The target is bacterial alkylmercury lyase.

Target sequence: MRIEVFYIAGCPNAQPTVERVAGVLKDLGITAEIVQLPVSDPASASAIRFLGSPTIHVNGVDAEPSARTFNQFGLMCRTYLEGPRSEGVPSTGLIRQALLEALSPREPKMGETR

Starting antibody Fv, numbered sequentially along each chain: VH: QVQLQESGPGLVKPSETLSLTCTVSGGSINDKWVNWGWIRQPPGKGLEWIGSIDSDGSTNYNPSLKSRVTISVDTSKNQFSLKMNSMTAADTAVYYCARRDFEFNSKTNTLSQTPKGYWGQGTLVTVSS VL: QSALTQPPSVSGAPGQRVAISCTGSSANIGVGDNVHWYQQLPRTAPKLLIYGNDKRASGVPDRFSGSQSGTSASLVITGLQPEDEADYFCQSLDVNLDAWVFGTGTKVTVL

The two are predicted to dock like this:
């Protein structure tokens, strides 16, 4: 399992996101390395499907299922919806589901509620 | 040296709520890279995971028990607790609290488990009329 | 809830090799480096023995080794000692249940 956190230089939410991913891995009981990768230009943002800082990919797939169809790539801040609130760091629940999907031997159903 | 000690009643009546507490000494309940858990073992049988809690209060429960289990932290007492509703004879077991340690290397962004794990001595809970 | 399958018992003479299997499914074994082993001496709490498939916990002699292949894991004890007589449990994450699952347990008897 490969976990990548993409960020813009100076993003205040990059390291908090890495630490939240690590916290979820701890709760799952899984050891891993989290690769932190800067995005410095619009061509790179488009090539990797970067939806703003921070972006998490698990095995090359965006951790947020609803965002996987978005095409608005660029050097920008990303916000994550937590019900009526938006945050600059993805929730533990979003991260947990993305990690469990990547570890699953079956094809996950998009948008299915557990 | 980190030590864990379970406390609570040894006897619970059917349909009542079990309440157990784990007291932590030699370490902090607020340690960020630690997972706190409850595990039980029916007499002469295997181990069953009940659930876990981390320092930010995030919980995860065994799906077979989730509807009647609550795990919580009391930071002022350096303790975490288990409540289990609607006890039956099938819930008779030794109940353990446990701690799993992790290490996060912020230079390499690597999470690894440490070679240490801690368990309490266990407390027998009997469910009987 | 699923349990990981272990033989109920294994035995060996002092100095011999014993192996304990832990059989699961693609949902719980072979999913990252997360198969753990515990030793439980009579009337005591379990003690971490092996973590992350193959790493020894603190103070565990190198005659204990763990491995994982496919949907199975194995604990091997070489140079069997009388003090190794105990119950042994494997444990992993089941990703479909989002839950920790333990093995059924194996009693090691030293003859």

Every structure and binding effect here is computed rather than measured, so take each as a prediction.

## Variant 1: H:Phe102 and L:Asn34

We begin with H:Phe102Tyr/L:Asn34Leu, a much poorer predicted binder than the starting design. H: and L: mark the antibody's heavy and light chains, and target residues carry no prefix.

H:Phe102, in CDR-H3, rests against Lys26 and Gly29, while L:Asn34, in CDR-L1, grazes Gly29 and Ile30. The variant cannot be placed reliably on the target. Burying the new hydroxyl may be costly, but either mutation could be responsible. The starting design remains the running best.

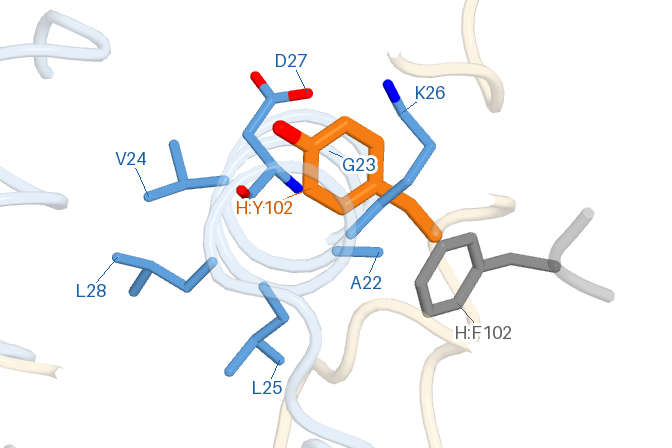
H:Phe102Tyr is overlaid on the earlier pose near Ala22 through Leu28, with the old side chain gray, the new one orange and target residues blue. The close-ups each come from a single predicted structure, whose polar contacts are dashed; the text goes by what most predictions agree on, which may be fewer bonds.

## Variant 2: H:Phe104 and L:Asp98

H:Phe104Ser/L:Asp98Ser is predicted to bind far more weakly. In the running best, H:Phe104 of CDR-H3 covers Val18 and Ala22 on one target helix. On another, L:Asp98 of CDR-L3 forms a salt bridge with Arg96 and leans on Leu100. The serines remove both a hydrophobic ring and a charge, and no convincing complex emerges. We cannot tell which loss matters more, and neither mutation is kept.

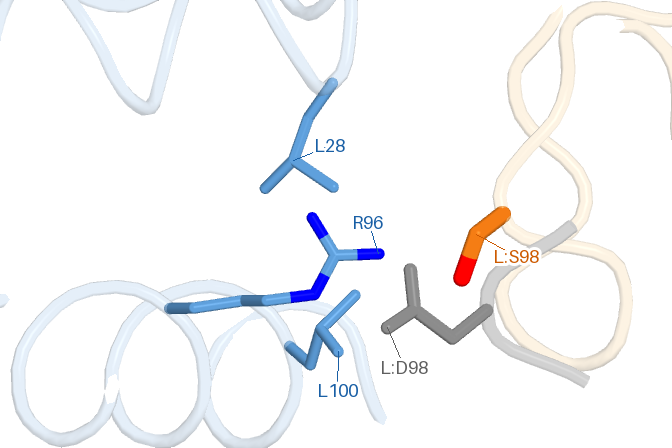
L:Asp98Ser is shown with Leu28, Arg96 and Leu100.

## Variant 3: H:Gln113

H:Gln113Val is predicted to diminish binding sharply, and it is dropped. This CDR-H3 glutamine only brushes Thr31 in a target loop, yet with valine the antibody's placement becomes uncertain. So light a contact does not explain the result. Perhaps the branched valine changes the shape of CDR-H3.

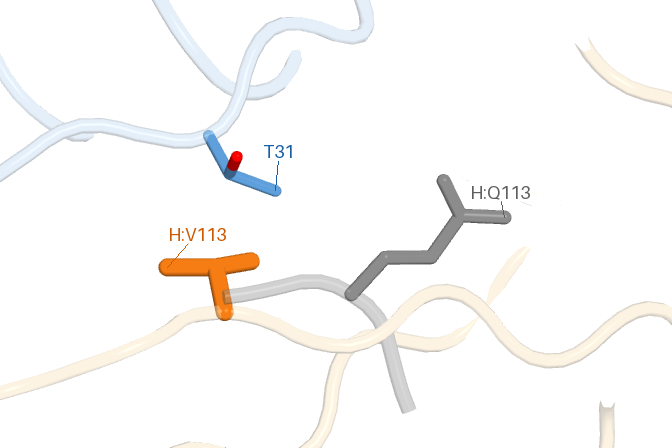
H:Gln113Val is superimposed on the earlier pose beside Thr31.

## Variant 4: H:Asp54

H:Asp54Asn underperforms badly in silico. The aspartate, in CDR-H2, forms a salt bridge with Lys26 but also sits near the negative charge of Asp27. Asparagine has almost the same shape without the charge, and it leaves no dependable binding mode. The likely lesson is that attraction to Lys26 outweighs repulsion from Asp27. The aspartate stays.

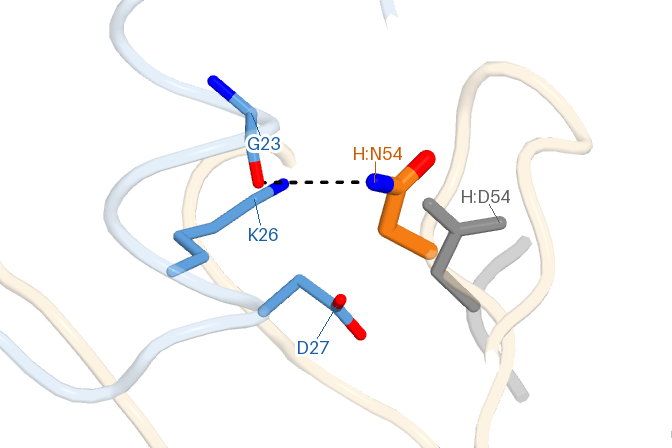
H:Asp54Asn appears with Gly23, Lys26 and Asp27.

## Variant 5: L:Val95 and L:Asn96

With L:Val95Met/L:Asn96Lys, we get a far poorer predicted binder. Both positions lie in CDR-L3, where the valine nestles against Leu103 and Ser104 and the asparagine skims Ser104 and Pro105. The new complex is too uncertain for us to read its contacts. Longer side chains may crowd this end of the target helix, or the added charge may be unwelcome. Both mutations are set aside.

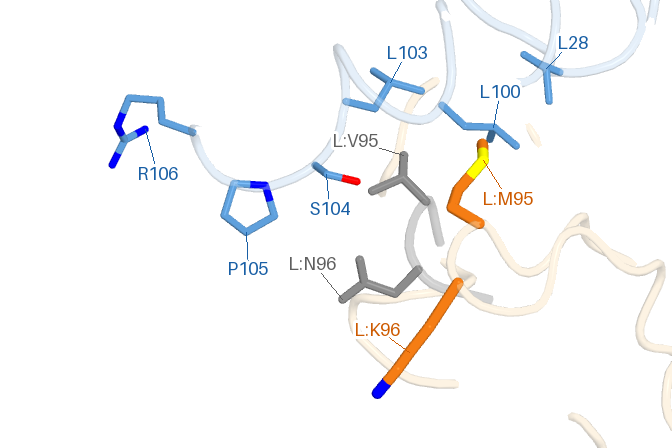
L:Val95Met/L:Asn96Lys is drawn with Leu28, Leu100 and Leu103 through Arg106.

## Variant 6: H:Lys32

H:Lys32Arg is predicted to bind much more weakly. The lysine, in CDR-H1, makes a salt bridge with Glu19. Arginine preserves the positive charge, yet gives no trustworthy pose. Charge alone is apparently insufficient, and arginine's longer reach and broad, flat tip may fit poorly here. We stay with the starting design.

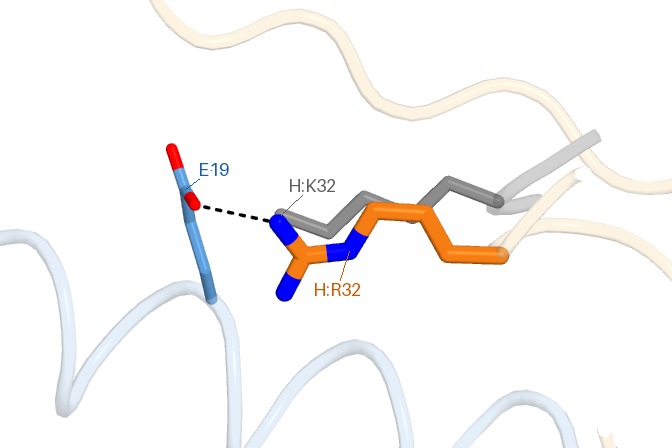
H:Lys32Arg is shown alongside Glu19.

## Variant 7: H:Thr110 and L:Asp54

H:Thr110Ile/L:Asp54Ser outperforms the running best in silico. In CDR-H3, the threonine makes only glancing contact with Ala32 and Glu33, whereas isoleucine settles against Glu33. Even a charged residue offers carbon atoms for a nonpolar neighbor to cover.

The CDR-L2 position has no lasting target contact as either aspartate or serine. That makes isoleucine the more visible explanation, although the pair does not isolate it. Both mutations enter the running best.

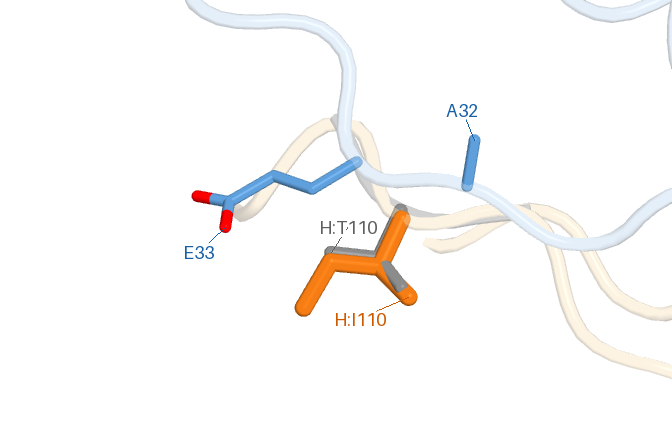
H:Thr110Ile appears with Ala32 and Glu33.

## Variant 8: L:Trp100

L:Trp100Phe is predicted to boost binding, and it is carried forward. The CDR-L3 tryptophan hardly engages Leu28, while the smaller phenylalanine packs against it, suggesting a better hydrophobic fit.

Contacts also shift elsewhere. H:Asn35 gains a hydrogen bond to Asp27, H:Asp54 now presses on that same residue, and L:Val95 reaches Leu100. Meanwhile, H:Ile110 loses its packing with Glu33, and H:Leu111 loses its backbone hydrogen bond with Ala32. The benefit may therefore come from the whole interface resettling.

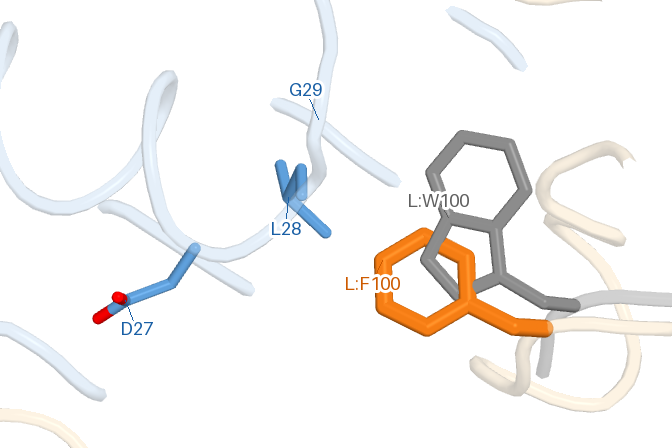
L:Trp100Phe is shown with Asp27, Leu28 and Gly29.

## Variant 9: H:Ser106

H:Ser106Lys leaves predicted binding essentially unchanged. The CDR-H3 serine just brushes Gln15, and the lysine forms a salt bridge with Glu19. Elsewhere, H:Lys32 loses a backbone hydrogen bond to Lys26. Since Glu19 already pairs with H:Lys32, a second positive partner may add little. The running best keeps its serine.

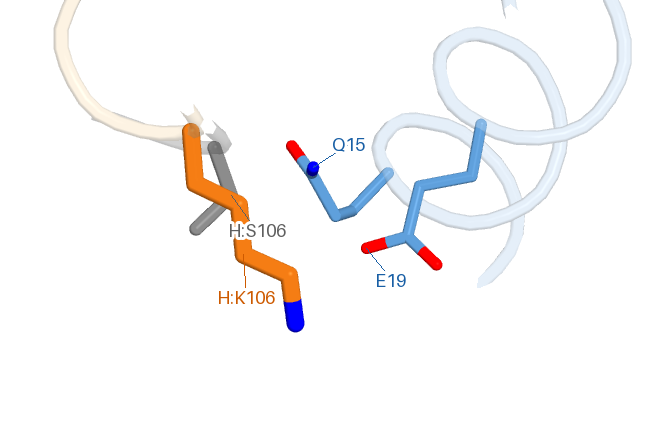
H:Ser106Lys is drawn with Gln15 and Glu19.

## Variant 10: H:Asn109

H:Asn109Leu is a better predicted binder. In the running best, this CDR-H3 asparagine lies against Val18 and Ile34. Leucine instead lies along Ile34, Val35 and Gln36 of a target strand, and L:Ala27 picks up a contact with Pro105. A nonpolar side chain of similar size plausibly suits this largely hydrophobic stretch better than an amide does. The leucine joins the running best.

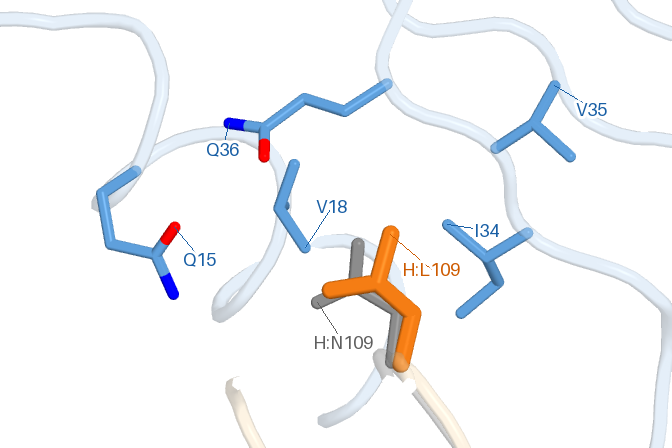
H:Asn109Leu appears with Gln15, Val18, Ile34, Val35 and Gln36.

## Variant 11: H:Phe102 and L:Phe100

H:Phe102Leu/L:Phe100Met underperforms in silico by a wide margin and is discarded. It replaces the CDR-H3 ring that meets Lys26 and Gly29 and the CDR-L3 ring that meets Leu28. Both replacements are hydrophobic, but the antibody no longer finds a well-defined position. Flat, rigid rings may matter around the end of this helix, though we cannot separate the two effects.

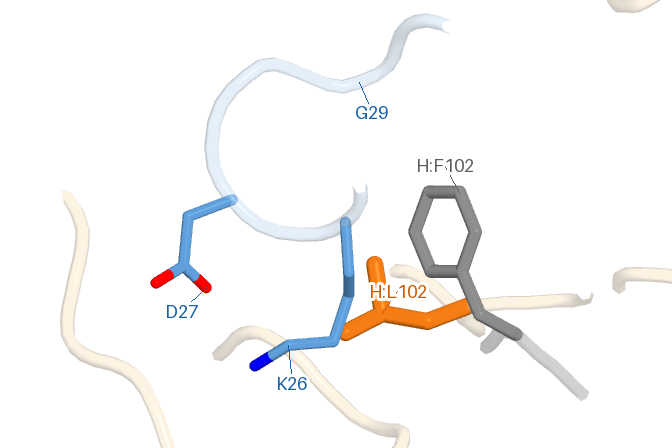
H:Phe102Leu is overlaid on the earlier pose with Lys26, Asp27 and Gly29.

## Variant 12: H:Gln113 revisited

H:Gln113Val, now made in the updated running best, is predicted to bind far more weakly. Here the glutamine has no stable target contact at all, and valine again leaves the complex unresolved. Direct contacts offer no explanation, but the same result in two backgrounds suggests a role in supporting CDR-H3. Glutamine is retained.

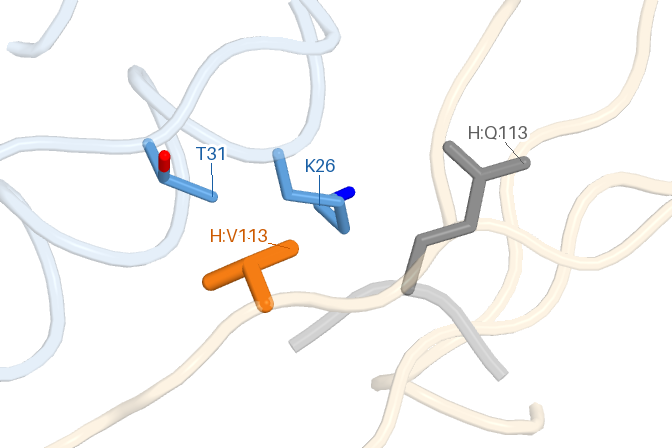
H:Gln113Val is superimposed on the earlier pose with Lys26 and Thr31.

## Variant 13: L:Val31

L:Val31Ala performs about as well as the running best in silico. The CDR-L1 valine sits against Leu103, which the shorter alanine scarcely reaches. This hydrophobic contact therefore seems to contribute little. With no gain, the mutation is not carried forward.

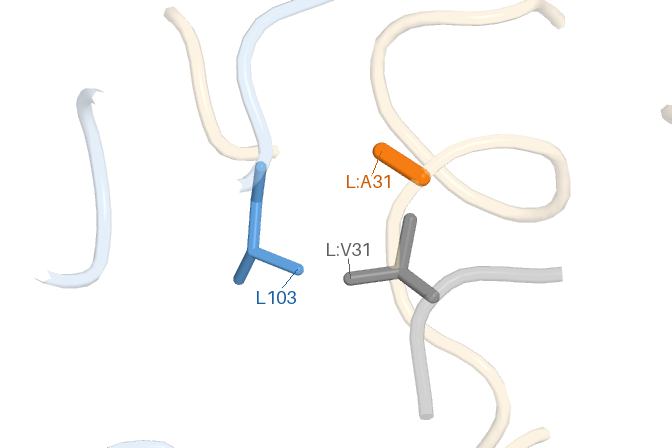
L:Val31Ala is shown beside Leu103.

## Variant 14: L:Val95 and L:Phe100

L:Val95Thr/L:Phe100Asp is predicted to diminish binding greatly. In CDR-L3, the valine contacts Leu100, Leu103 and Ser104, and the phenylalanine covers Leu28. The mutations bring a hydroxyl and a negative charge to this leucine-rich surface, and no reliable pose results. Burying polar groups without partners is a likely cost, although each mutation's share is unknown. Neither is kept.

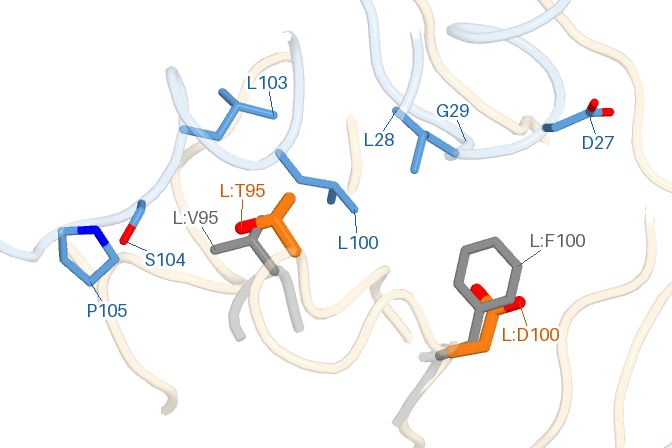
L:Val95Thr/L:Phe100Asp is overlaid on the earlier pose with Asp27 through Gly29, Leu100 and Leu103 through Pro105.

## Variant 15: H:Ser106 revisited

H:Ser106Lys, this time alongside H:Leu109, is predicted to bind about as tightly as the running best. A faint contact with Gln15 again gives way to a salt bridge with Glu19, now with nothing lost elsewhere. This suggests that the extra bridge itself is worth little, perhaps only repaying the cost of ordering the lysine and removing its water. Serine stays.

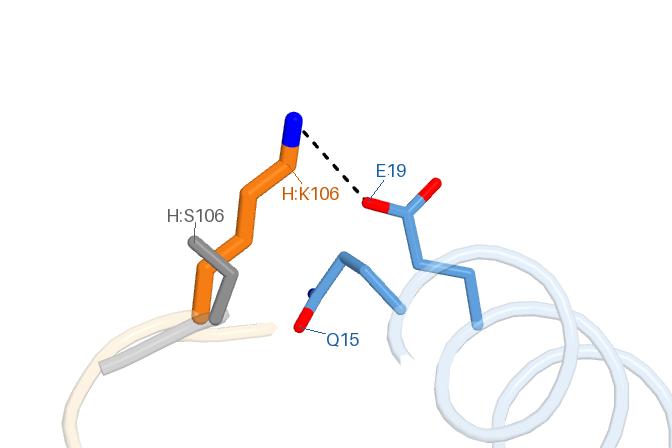
H:Ser106Lys appears with Gln15 and Glu19.

## What the predictions favor

The overall best is variant 10, a far better predicted binder than the starting design. It carries H:Asn109Leu/H:Thr110Ile/L:Asp54Ser/L:Trp100Phe.

Final sequence: VH: QVQLQESGPGLVKPSETLSLTCTVSGGSINDKWVNWGWIRQPPGKGLEWIGSIDSDGSTNYNPSLKSRVTISVDTSKNQFSLKMNSMTAADTAVYYCARRDFEFNSKTLILSQTPKGYWGQGTLVTVSS VL: QSALTQPPSVSGAPGQRVAISCTGSSANIGVGDNVHWYQQLPRTAPKLLIYGNSKRASGVPDRFSGSQSGTSASLVITGLQPEDEADYFCQSLDVNLDAFVFGTGTKVTVL

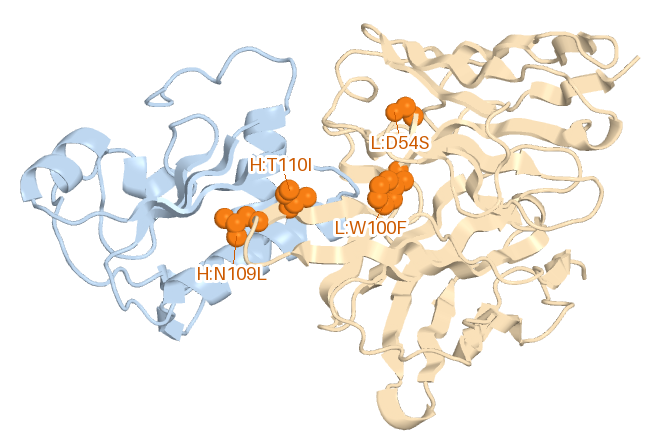
The whole final complex shows the target in pale blue and the binder in pale orange, with side chains that differ from the start as orange spheres.

The predictions favor well-fitted nonpolar side chains, most clearly H:Leu109 along the strand from Ile34 to Gln36 and L:Phe100 against Leu28. H:Ile110 and L:Ser54 are supported only as a pair. The modeled interface also rests on aromatic rings at H:Phe102 and H:Phe104, and on compact L:Val95 against Leu100 and Leu103, though these are tested only in double mutations. H:Trp33 and H:Leu111 add helix packing whose importance is untested.

Around this packing, the predictions favor specific charge partners: lysine at H:32 for Glu19, aspartate at H:54 for Lys26 and, less certainly, aspartate at L:98 for Arg96. A second lysine for Glu19 brings no predicted gain, and trimming L:Val31 makes little difference.

They argue against neutralizing H:Asp54, making the leucine-facing part of CDR-L3 polar, or assuming that arginine can stand in for H:Lys32. They also favor glutamine over valine at H:113, even though that position makes almost no contact with the target.